# Questions at a Basic, Greasy Helical Site

The target is a Fido domain-containing protein from an archaeon, Candidatus Aenigmatarchaeota. The site poses a mixed chemical problem. Positive charge comes from target R17, K18, R64 and K75, while W14, Y19, I15 and I68 offer aromatic and greasy surface. Beside these helical residues runs a loop, Y5 to S8, and polar Q11 lies within reach of both kinds of chemistry. A binder has to answer charge with charge and still bury nonpolar surface.

Every structure and every binding effect described here is a computer prediction, not a measurement.

Target sequence: MNSEYIISKDQIKWINRKYGGGLRSDAEIESALHLGKGKSAFRKIAYLWRAILVGHPFTDGNKRTALITALTMLKACKIKTGKKVNENLVSGIRKIAGENVTNVNRIERLIRYAVTGD

The starting binder is an antibody Fv, with each chain numbered sequentially from its first residue.

Starting design: VH: QVQLQESGPGLVKPSQTLSLTCTVSGYSITSGGIWNWIRQHPGKGLEWIGYINSSGSTEYNPSLKSRVTISRDTSKNQFSLKLSSVTAADTAVYYCARDTYDDFYWGQGTLVTVSS VL: DVVMTQSPLSLPVTLGQPASISCRSSQSLVPLSAVPGFEWFQQRPGQSPRLLIYGLSDRASGVPDRFSGSGSGTDFTLKISRVEAEDVGVYYCYQDFHPPATFGQGTKLEIK

Here is the predicted structure of the unmutated complex.
């Protein structure tokens, strides 16, 4: 049963094609999807954000791809989003990219804070 | 609030190039979103022409690709459509539109008639 | 190209009654309820289209809750729970998950 996959590699690549440029390599995205198996929605997103925002699998649009990927996954899990959550996610994305954050626990905490305020 | 307004000649002769400009206010075309051209033929439905994204990359409908160029002027916050070698079949209302992950804003539309 | 087929093409409805518009895609659209790859648009007479539903089931800003969207795979539905006079117009389904972006033929909603 494939219930642990919220989003596919091909869906992430589609998002980027619309909002960015081309693919350099999808290896880090593939690895992030495997690492996220059996993990919470926030942890799954954190692995993907590290792959996208730090790994730069795309030639352009990595930040926008990370945002839309997170929003897609949160919605699929029926977790509320909206303007405030979106703004907080954007802020977290800028922090991760600007500081080159690789610690997945810290990335997950930024995502959880953006969504829940905790 | 983002607003889009199409401008250009309403009458174009066959074999010439149709040229339209979309002026965007309330949001920078380089800050995000997908900037589309879409047309609606008289008595028919909608047809996607193509887009330019916020980084300047383009995608075109394969049915029109040989005749279409979409470009931008970031200093004027505008993006433009050129459609070459027009025929009467290109008569339509032309819309520019901004596509984001949760919104889709349309311009007012401008009728372009291709006639001798 | 993905062909989007709407039915009915003409939909006369009595005020206050429900309405349902069907859209079928020629290829499976990935069932992502939050991805902006499937939308419904409304075009009132003499106006530009406006977004009604994005991501299969989310209402755009300012859209009344009598509008709802659902579906998955190849089958998608727009419902209006109680038709009002302002709902007259043409409704289009749209996808951009499989390039090129394509629209349905439109469904013209009229009051009987």
């Amino acid at each position: 049963m494939n219930s642990e996959y919220i989003i596919s590699k091909d869906q992430i690549k589609w998002i980027n094609r619309k909002y960015g440029g081309g693919l350099r390599s999808d290896a880090e995205i593939e690895s992030a999807l495997h690492l996220g198996k059996g993990k919470s929605a926030f942890r799954k997103i954190a692995y993907l954000w590290r792959a996208i925002l730090v790994g730069h699998p795309f030639t352009d649009g990595n930040k926008r791809t990370a945002l839309i990927t997170a929003l897609t996954m949160l919605k699929a899990c029926k977790i509320k989003t909206g303007k405030k959550v979106n703004e907080n996610l954007v802020s977290g994305i800028r922090k991760i990219a600007g500081e080159n954050v690789t610690n997945v626990n810290r990335i997950e905490r930024l995502i959880r804070y953006a969504v829940t305020g905790d | 609030q983002v607003q889009l307004q199409e401008s250009g000649p309403g009458l174009v002769k066959p074999s010439q190039t149709l040229s339209l400009t979309c002026t965007v206010s309330g949001y920078s075309i380089t800050s995000g979103g997908i900037w589309n051209w879409i047309r609606q033929h008289p008595g028919k439905g909608l047809e996607w022409i193509g887009y330019i994204n916020s980084s300047g990359s383009t995608e075109y409908n394969p049915s029109l690709k040989s005749r279409v160029t979409i470009s931008r002027d970031t200093s004027k916050n505008q993006f433009s459509l050129k459609l070459s070698s027009v025929t009467a079949a290109d008569t339509a209302v032309y819309y520019c539109a901004r596509d984001t992950y949760d919104d889709f804003y349309w311009g007012q539309g401008t009728l372009v008639t291709v006639s001798s | 190209d993905v062909v989007m087929t709407q039915s009915p093409l003409s939909l006369p409805v009595t005020l206050g009654q429900p309405a349902s518009i069907s859209c079928r895609s020629s290829q499976s659209l990935v069932p992502l309820s939050a991805v902006p790859g499937f939308e419904w648009f409304q075009q009132r007479p003499g106006q530009s289209p406006r977004l009604l539903i994005y991501g299969l089931s989310d209402r755009a800003s300012g859209v009344p809750d009598r509008f709802s969207g659902s579906g998955s795979g190849t089958d998608f539905t727009l419902k209006i729970s109680r038709v009002e006079a302002e709902d007259v117009g043409v409704y289009y389904c749209y996808q951009d998950f499989h390039p090129p972006a394509t629209f349905g033929q439109g469904t013209k909603l009229e009051i009987k």

In the starting model, heavy D99 and light D96 form salt bridges with target K18, and light D58 forms one with K75. Heavy I34 packs against K18, heavy Y101 against I68 and L71, and light F97 against Q11 and W14. Light V30 and L32 also touch Q11. This design is the first template; a variant replaces it only by ranking better.

## Heavy S31N

Q: Heavy S31, in CDR-H1, only grazes target R64. What does the slightly larger, still polar side chain of S31N do?

A: Predicted affinity is essentially unchanged, and the template stays. N31 finds no lasting partner on the target. Since the serine contributes little contact to begin with, there is probably little to lose or gain.

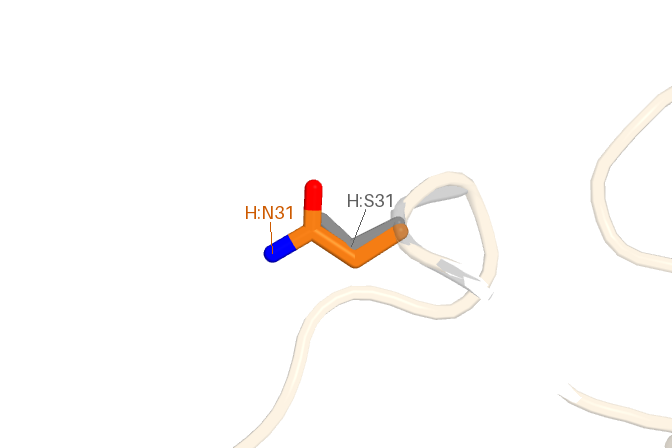
Close-up of heavy S31N, old side chain gray and new one orange; no target residue, which would be blue, is close enough to be drawn. In every panel, a dashed line is a polar contact in that particular model; the text counts only contacts that most of the models share.

## Heavy Y101R

Q: Heavy Y101, in CDR-H3, packs on target I68 and L71. Can a charged arginine take its place in Y101R?

A: This substitution is predicted to be damaging, so the template is kept. The model does not settle on a reliable placement, so no new contacts can be read from it. A likely reason is that arginine brings positive charge to an already basic site and gives up an aromatic ring.

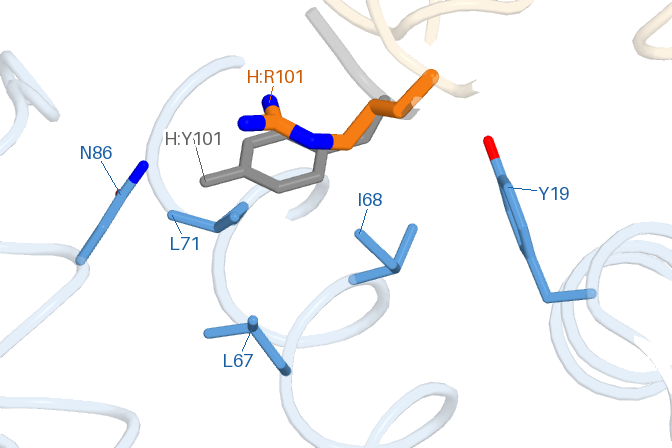
Close-up of heavy Y101R with target Y19, L67, I68, L71 and N86.

## Light D96P

Q: Light D96, in CDR-L3, joins its backbone to target W14 by a hydrogen bond and its side chain to K18 by a salt bridge. What follows from D96P?

A: The variant ranks worse and is set aside. Its pose is uncertain too, but one loss is sure: proline has no charge with which to answer K18. That probably accounts for part of the drop.

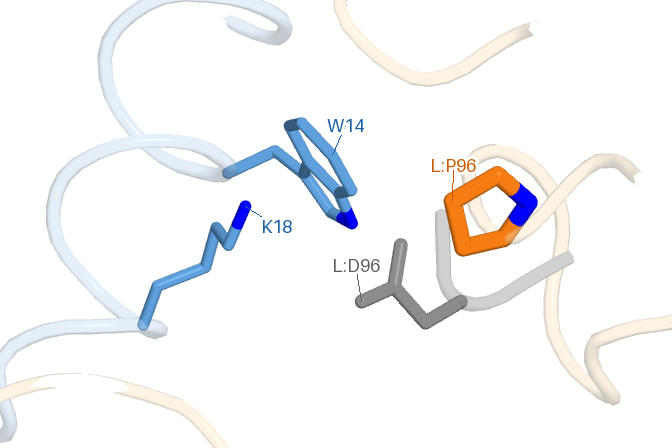
Close-up of light D96P with target W14 and K18.

## Heavy S31Q + Y51F

Q: Heavy S31 brushes target R64, and heavy Y51, in CDR-H2, brushes R17. What do S31Q and Y51F do together?

A: Predicted binding is neither stronger nor weaker, and the template does not change. Q31 holds no steady contact, and F51 still only grazes R17. The pose shifts, letting heavy E59 form a salt bridge with R17 and light P99 pack on W14. Why these gains bring no improvement is not clear from the contacts.

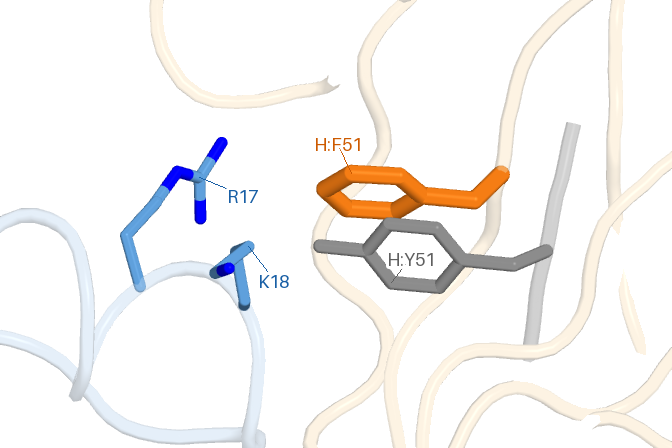
Close-up of heavy Y51F with target R17 and K18.

## Light L32Q + S33D

Q: In CDR-L1, light L32 packs on target Q11 while S33 lightly touches A76. How does the more polar pair L32Q and S33D fare?

A: The pair is predicted to be tolerated, ranking level with the template, which remains in place. Q32 gives up the Q11 packing for a faint touch on I6, and D33 still just reaches A76. The modelled interface seems not to depend heavily on the leucine here.

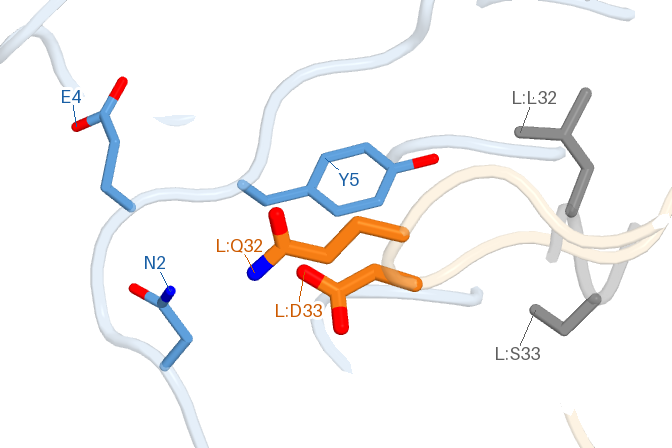
Close-up of light L32Q and S33D with target N2, E4 and Y5.

## Heavy I34E + Light P31K

Q: Heavy I34, in CDR-H1, packs its greasy side chain on target K18, while light P31, in CDR-L1, has no steady contact. What do I34E and P31K bring?

A: Predicted affinity increases, and this variant becomes the template. E34 forms salt bridges with both R17 and K18, and light D96 gains one with R17. Negative charge facing two basic residues is a plausible cause. K31 makes no steady contact, but the substitutions came together, so its share is unknown.

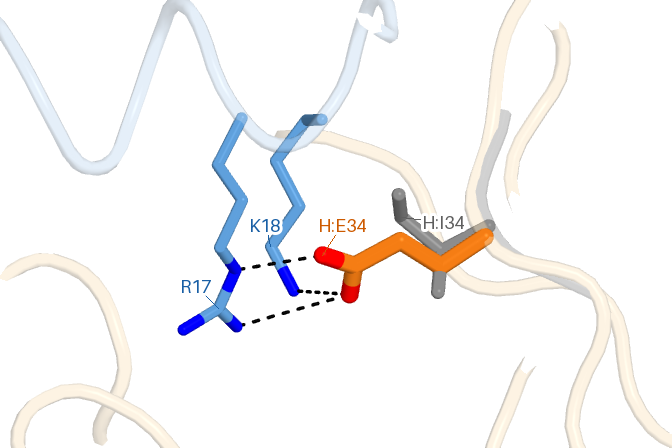
Close-up of heavy I34E with target R17 and K18.

## Light P36L

Q: Light P36, in CDR-L1, packs on target Q11 and W14. Does P36L use that spot differently?

A: It is predicted to be advantageous, and L36 joins the template. The leucine keeps both contacts and adds I15. Nearby, light K31 now packs on Q11 and hydrogen-bonds to it through its backbone, and light L32 reaches Y5. Heavy Y101 loses a hydrogen bond to T72. The wider nonpolar contact likely outweighs that loss.

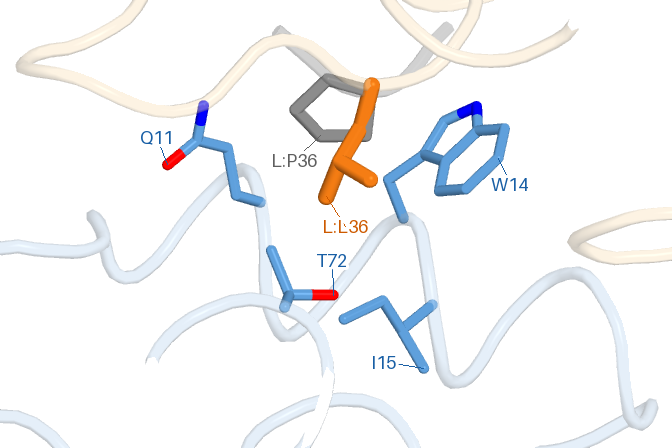
Close-up of light P36L with target Q11, W14, I15 and T72.

## Heavy E34S + Light L32Y

Q: Heavy E34 now holds salt bridges with target R17 and K18, and light L32 packs on Y5, I6 and I7. What if E34S removes the charge while L32Y adds an aromatic ring?

A: The variant ranks about equal to the template, which stays. S34 merely grazes K18, while Y32 keeps its loop contacts and adds S8. Heavy S54 gains a hydrogen bond to the backbone of Y19, but light K31 loses its contacts with Q11. Gains and losses may offset each other; the pair cannot show what either substitution does alone.

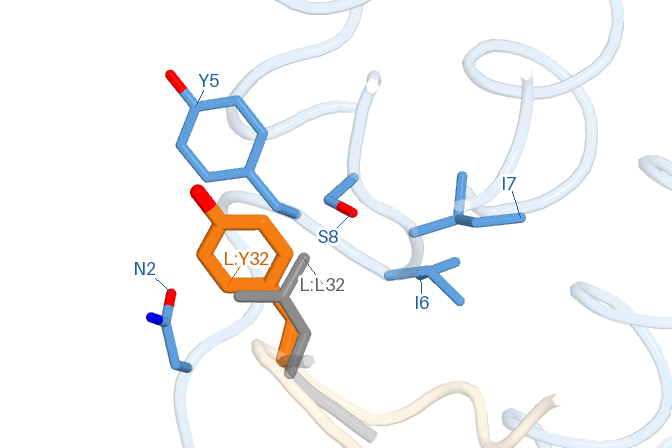
Close-up of light L32Y with target N2, Y5, I6, I7 and S8.

## Light F97L

Q: Light F97, in CDR-L3, packs on target D10, Q11 and W14. Can a smaller, non-aromatic side chain do the job in F97L?

A: The modelled interface deteriorates, and F97 is retained. L97 still meets Q11 and W14 but no longer D10, and light K31 loses its contacts with Q11. The aromatic ring probably covers this surface more fully than leucine does.

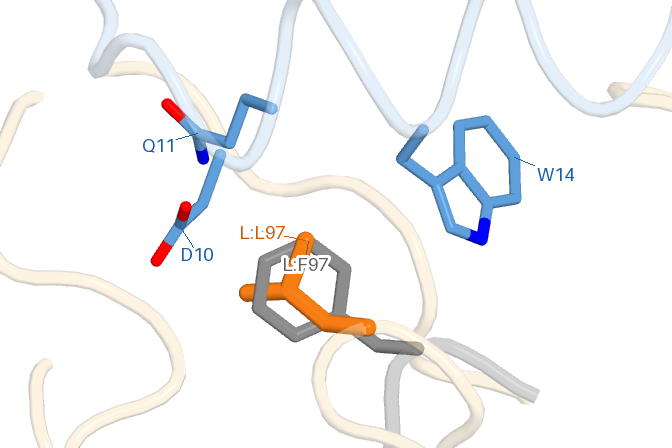
Close-up of light F97L with target D10, Q11 and W14.

## Heavy G33Y + Light L32I

Q: Heavy G33, in CDR-H1, pairs backbone to backbone with target K18, and light L32 packs on Y5, I6 and I7. What happens with G33Y and L32I?

A: Predicted binding is weaker, so neither substitution is adopted. Y33 keeps the backbone bond and adds packing on Y19, while I32 trades Y5 for S8. Elsewhere, light D96 loses its backbone hydrogen bond to W14, and K31 its contacts with Q11. Those losses may explain the result, but blame cannot be divided between the two.

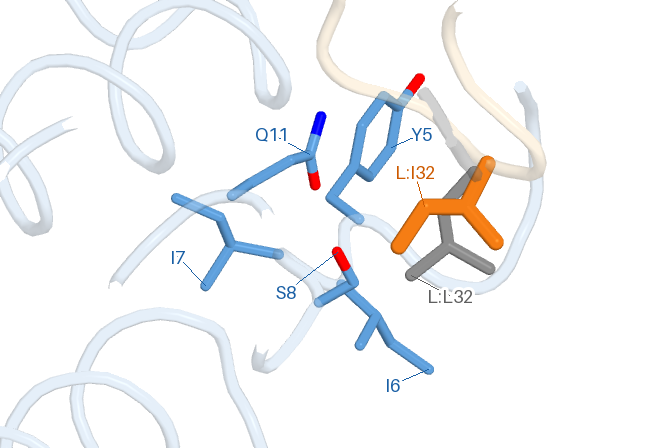
Close-up of light L32I with target Y5, I6, I7, S8 and Q11.

## Heavy Y51M + Light S33A

Q: Heavy Y51 brushes target R17, and light S33 brushes I6 and A76. What do Y51M and S33A change?

A: This pair ranks worse, and the template holds. M51 has no steady contact, whereas A33 packs on Y5 and heavy S54 bonds to the backbone of Y19. Light K31 stops packing on Q11. The contacts are mixed and do not clearly explain the drop.

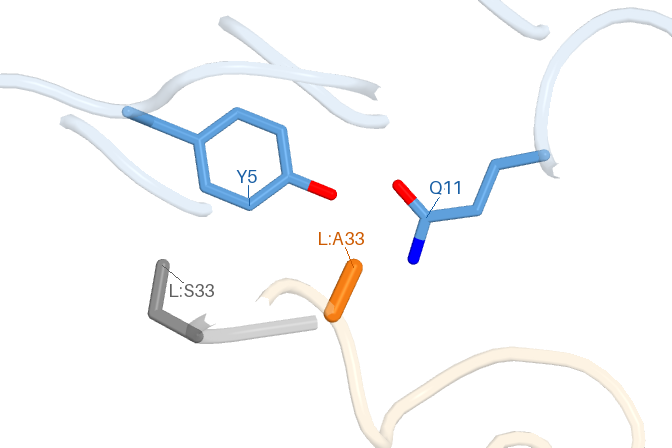
Close-up of light S33A with target Y5 and Q11.

## Light A34I

Q: Light A34, in CDR-L1, offers target Q11 a backbone hydrogen bond but little side chain. What does the bulkier A34I do?

A: Predicted binding is stronger, and I34 enters the template. The backbone bond survives, and the new side chain packs on I6, I7, Q11, T72 and A76. K31 loses its packing on Q11. Added nonpolar surface beside the two target isoleucines is the likely benefit.

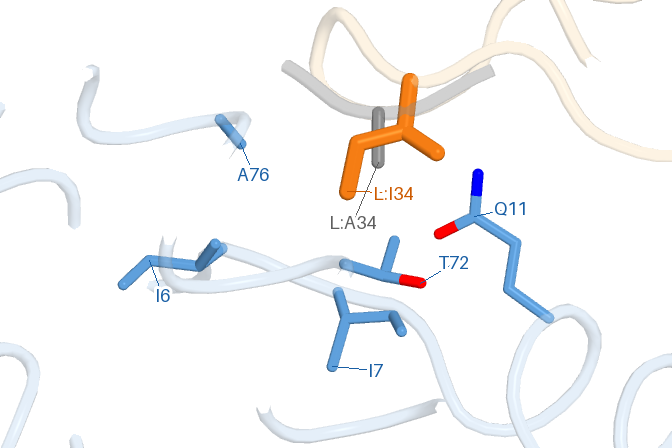
Close-up of light A34I with target I6, I7, Q11, T72 and A76.

## Light L36G

Q: Light L36 packs on target Q11, W14 and I15. How much rests on that side chain when L36G removes it?

A: A great deal, it seems: predicted affinity decreases sharply, and L36 stays. G36 barely meets W14. Light V35 moves onto Q11, W14 and T72, but L32 loses Y5 and I7, and K31 loses S8. Glycine has no side chain to fill the space, which probably drives the loss.

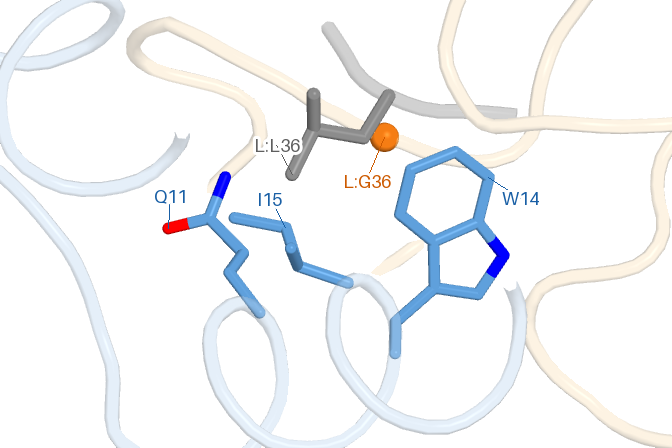
Close-up of light L36G with target Q11, W14 and I15.

## Light L32S

Q: Light L32 packs on target Y5, I6, I7 and S8. What does the small, polar L32S do, this time alone?

A: It is predicted to be tolerated, neither helping nor hurting, and the template is unaltered. S32 keeps only I6, and heavy E34 loses its packing on K18. Leucine's extra contacts apparently add little to the prediction.

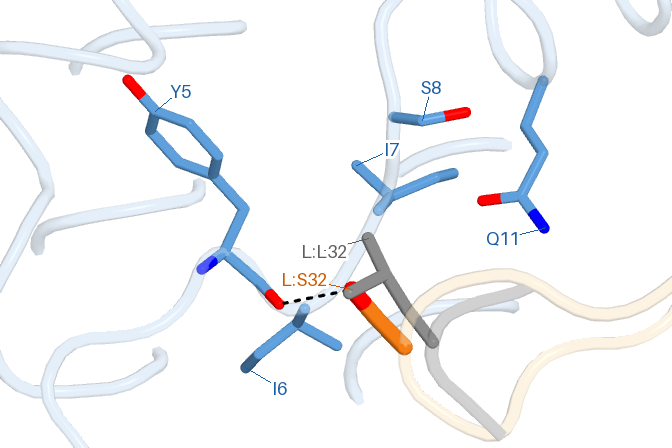
Close-up of light L32S with target Y5, I6, I7, S8 and Q11.

## Heavy D99S + Y101H

Q: In CDR-H3, heavy D99 has a salt bridge with target K18, and Y101 packs on W14, Y19 and I68. What do D99S and Y101H do together?

A: The modelled interface improves, and both substitutions are carried forward. S99 only grazes K18, but H101 keeps all three packing contacts and adds a hydrogen bond to Y19. Heavy S55 also packs on G20. Histidine, both aromatic and polar, suits this mixed patch, though the separate effect of D99S is unknown.

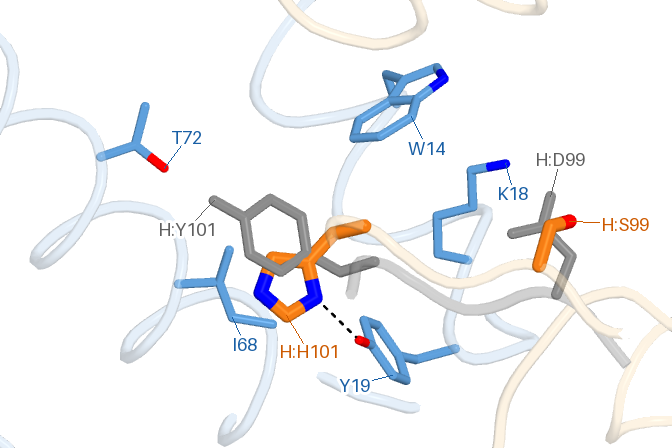
Close-up of heavy D99S and Y101H with target W14, K18, Y19, I68 and T72.

## Heavy Y51W

Q: Heavy Y51 still only brushes target R17. Does the larger ring of Y51W help?

A: Predicted affinity holds steady, so Y51 remains. W51 does pack on R17, and heavy T100 gains packing on Y19, yet neither contact lifts the ranking. The contacts do not say why.

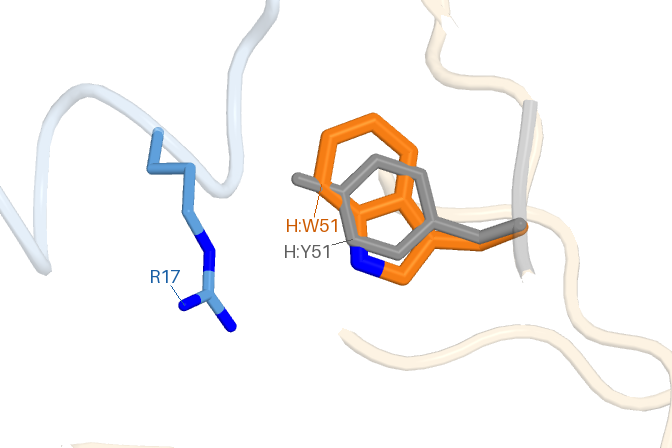
Close-up of heavy Y51W with target R17.

## The Final Design

The last template, carrying heavy I34E, D99S and Y101H with light P31K, A34I and P36L, is the best overall. It is predicted to bind far better than the starting design, with a confident modelled interface.

Final design: VH: QVQLQESGPGLVKPSQTLSLTCTVSGYSITSGGEWNWIRQHPGKGLEWIGYINSSGSTEYNPSLKSRVTISRDTSKNQFSLKLSSVTAADTAVYYCARSTHDDFYWGQGTLVTVSS VL: DVVMTQSPLSLPVTLGQPASISCRSSQSLVKLSIVLGFEWFQQRPGQSPRLLIYGLSDRASGVPDRFSGSGSGTDFTLKISRVEAEDVGVYYCYQDFHPPATFGQGTKLEIK

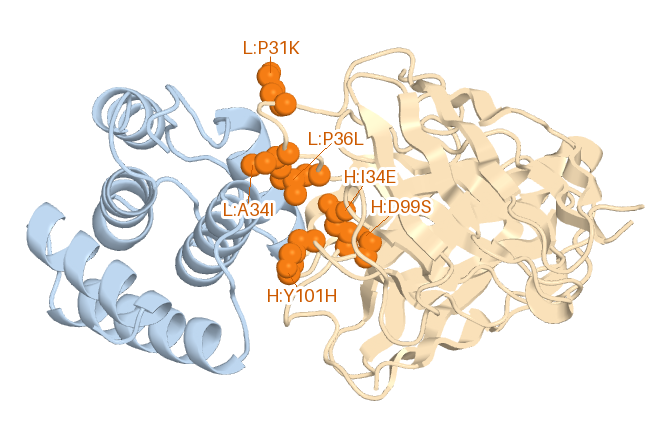
The whole final complex, target pale blue and binder pale orange, with side chains that differ from the start as orange spheres.

## What This Target Wants

Q: Which positions carry the interface, and what does each need?

A: The predictions favor nonpolar bulk in CDR-L1. Light position 36 wants a leucine-sized greasy side chain against Q11, W14 and I15, and glycine there is the costliest change seen. Light 34 favors isoleucine over alanine. In CDR-L3, position 97 prefers phenylalanine to leucine, and position 96 prefers aspartate, facing R17 and K18, to proline.

At heavy 101, an aromatic side chain that can also hydrogen-bond looks best; arginine is one to avoid. Heavy 34 favors glutamate facing R17 and K18, but with doubt: it arrived alongside P31K, and E34S with L32Y ranks level. Heavy D99 seems dispensable, at least when histidine sits at 101.

Q: Where is there freedom?

A: Heavy 31 accepts each polar side chain tried. Heavy 51 gains nothing from a larger ring, and light 32 tolerates serine alone. The paired losses involving G33Y, L32I, Y51M and S33A remain unassigned, so those substitutions call for caution rather than a firm rule.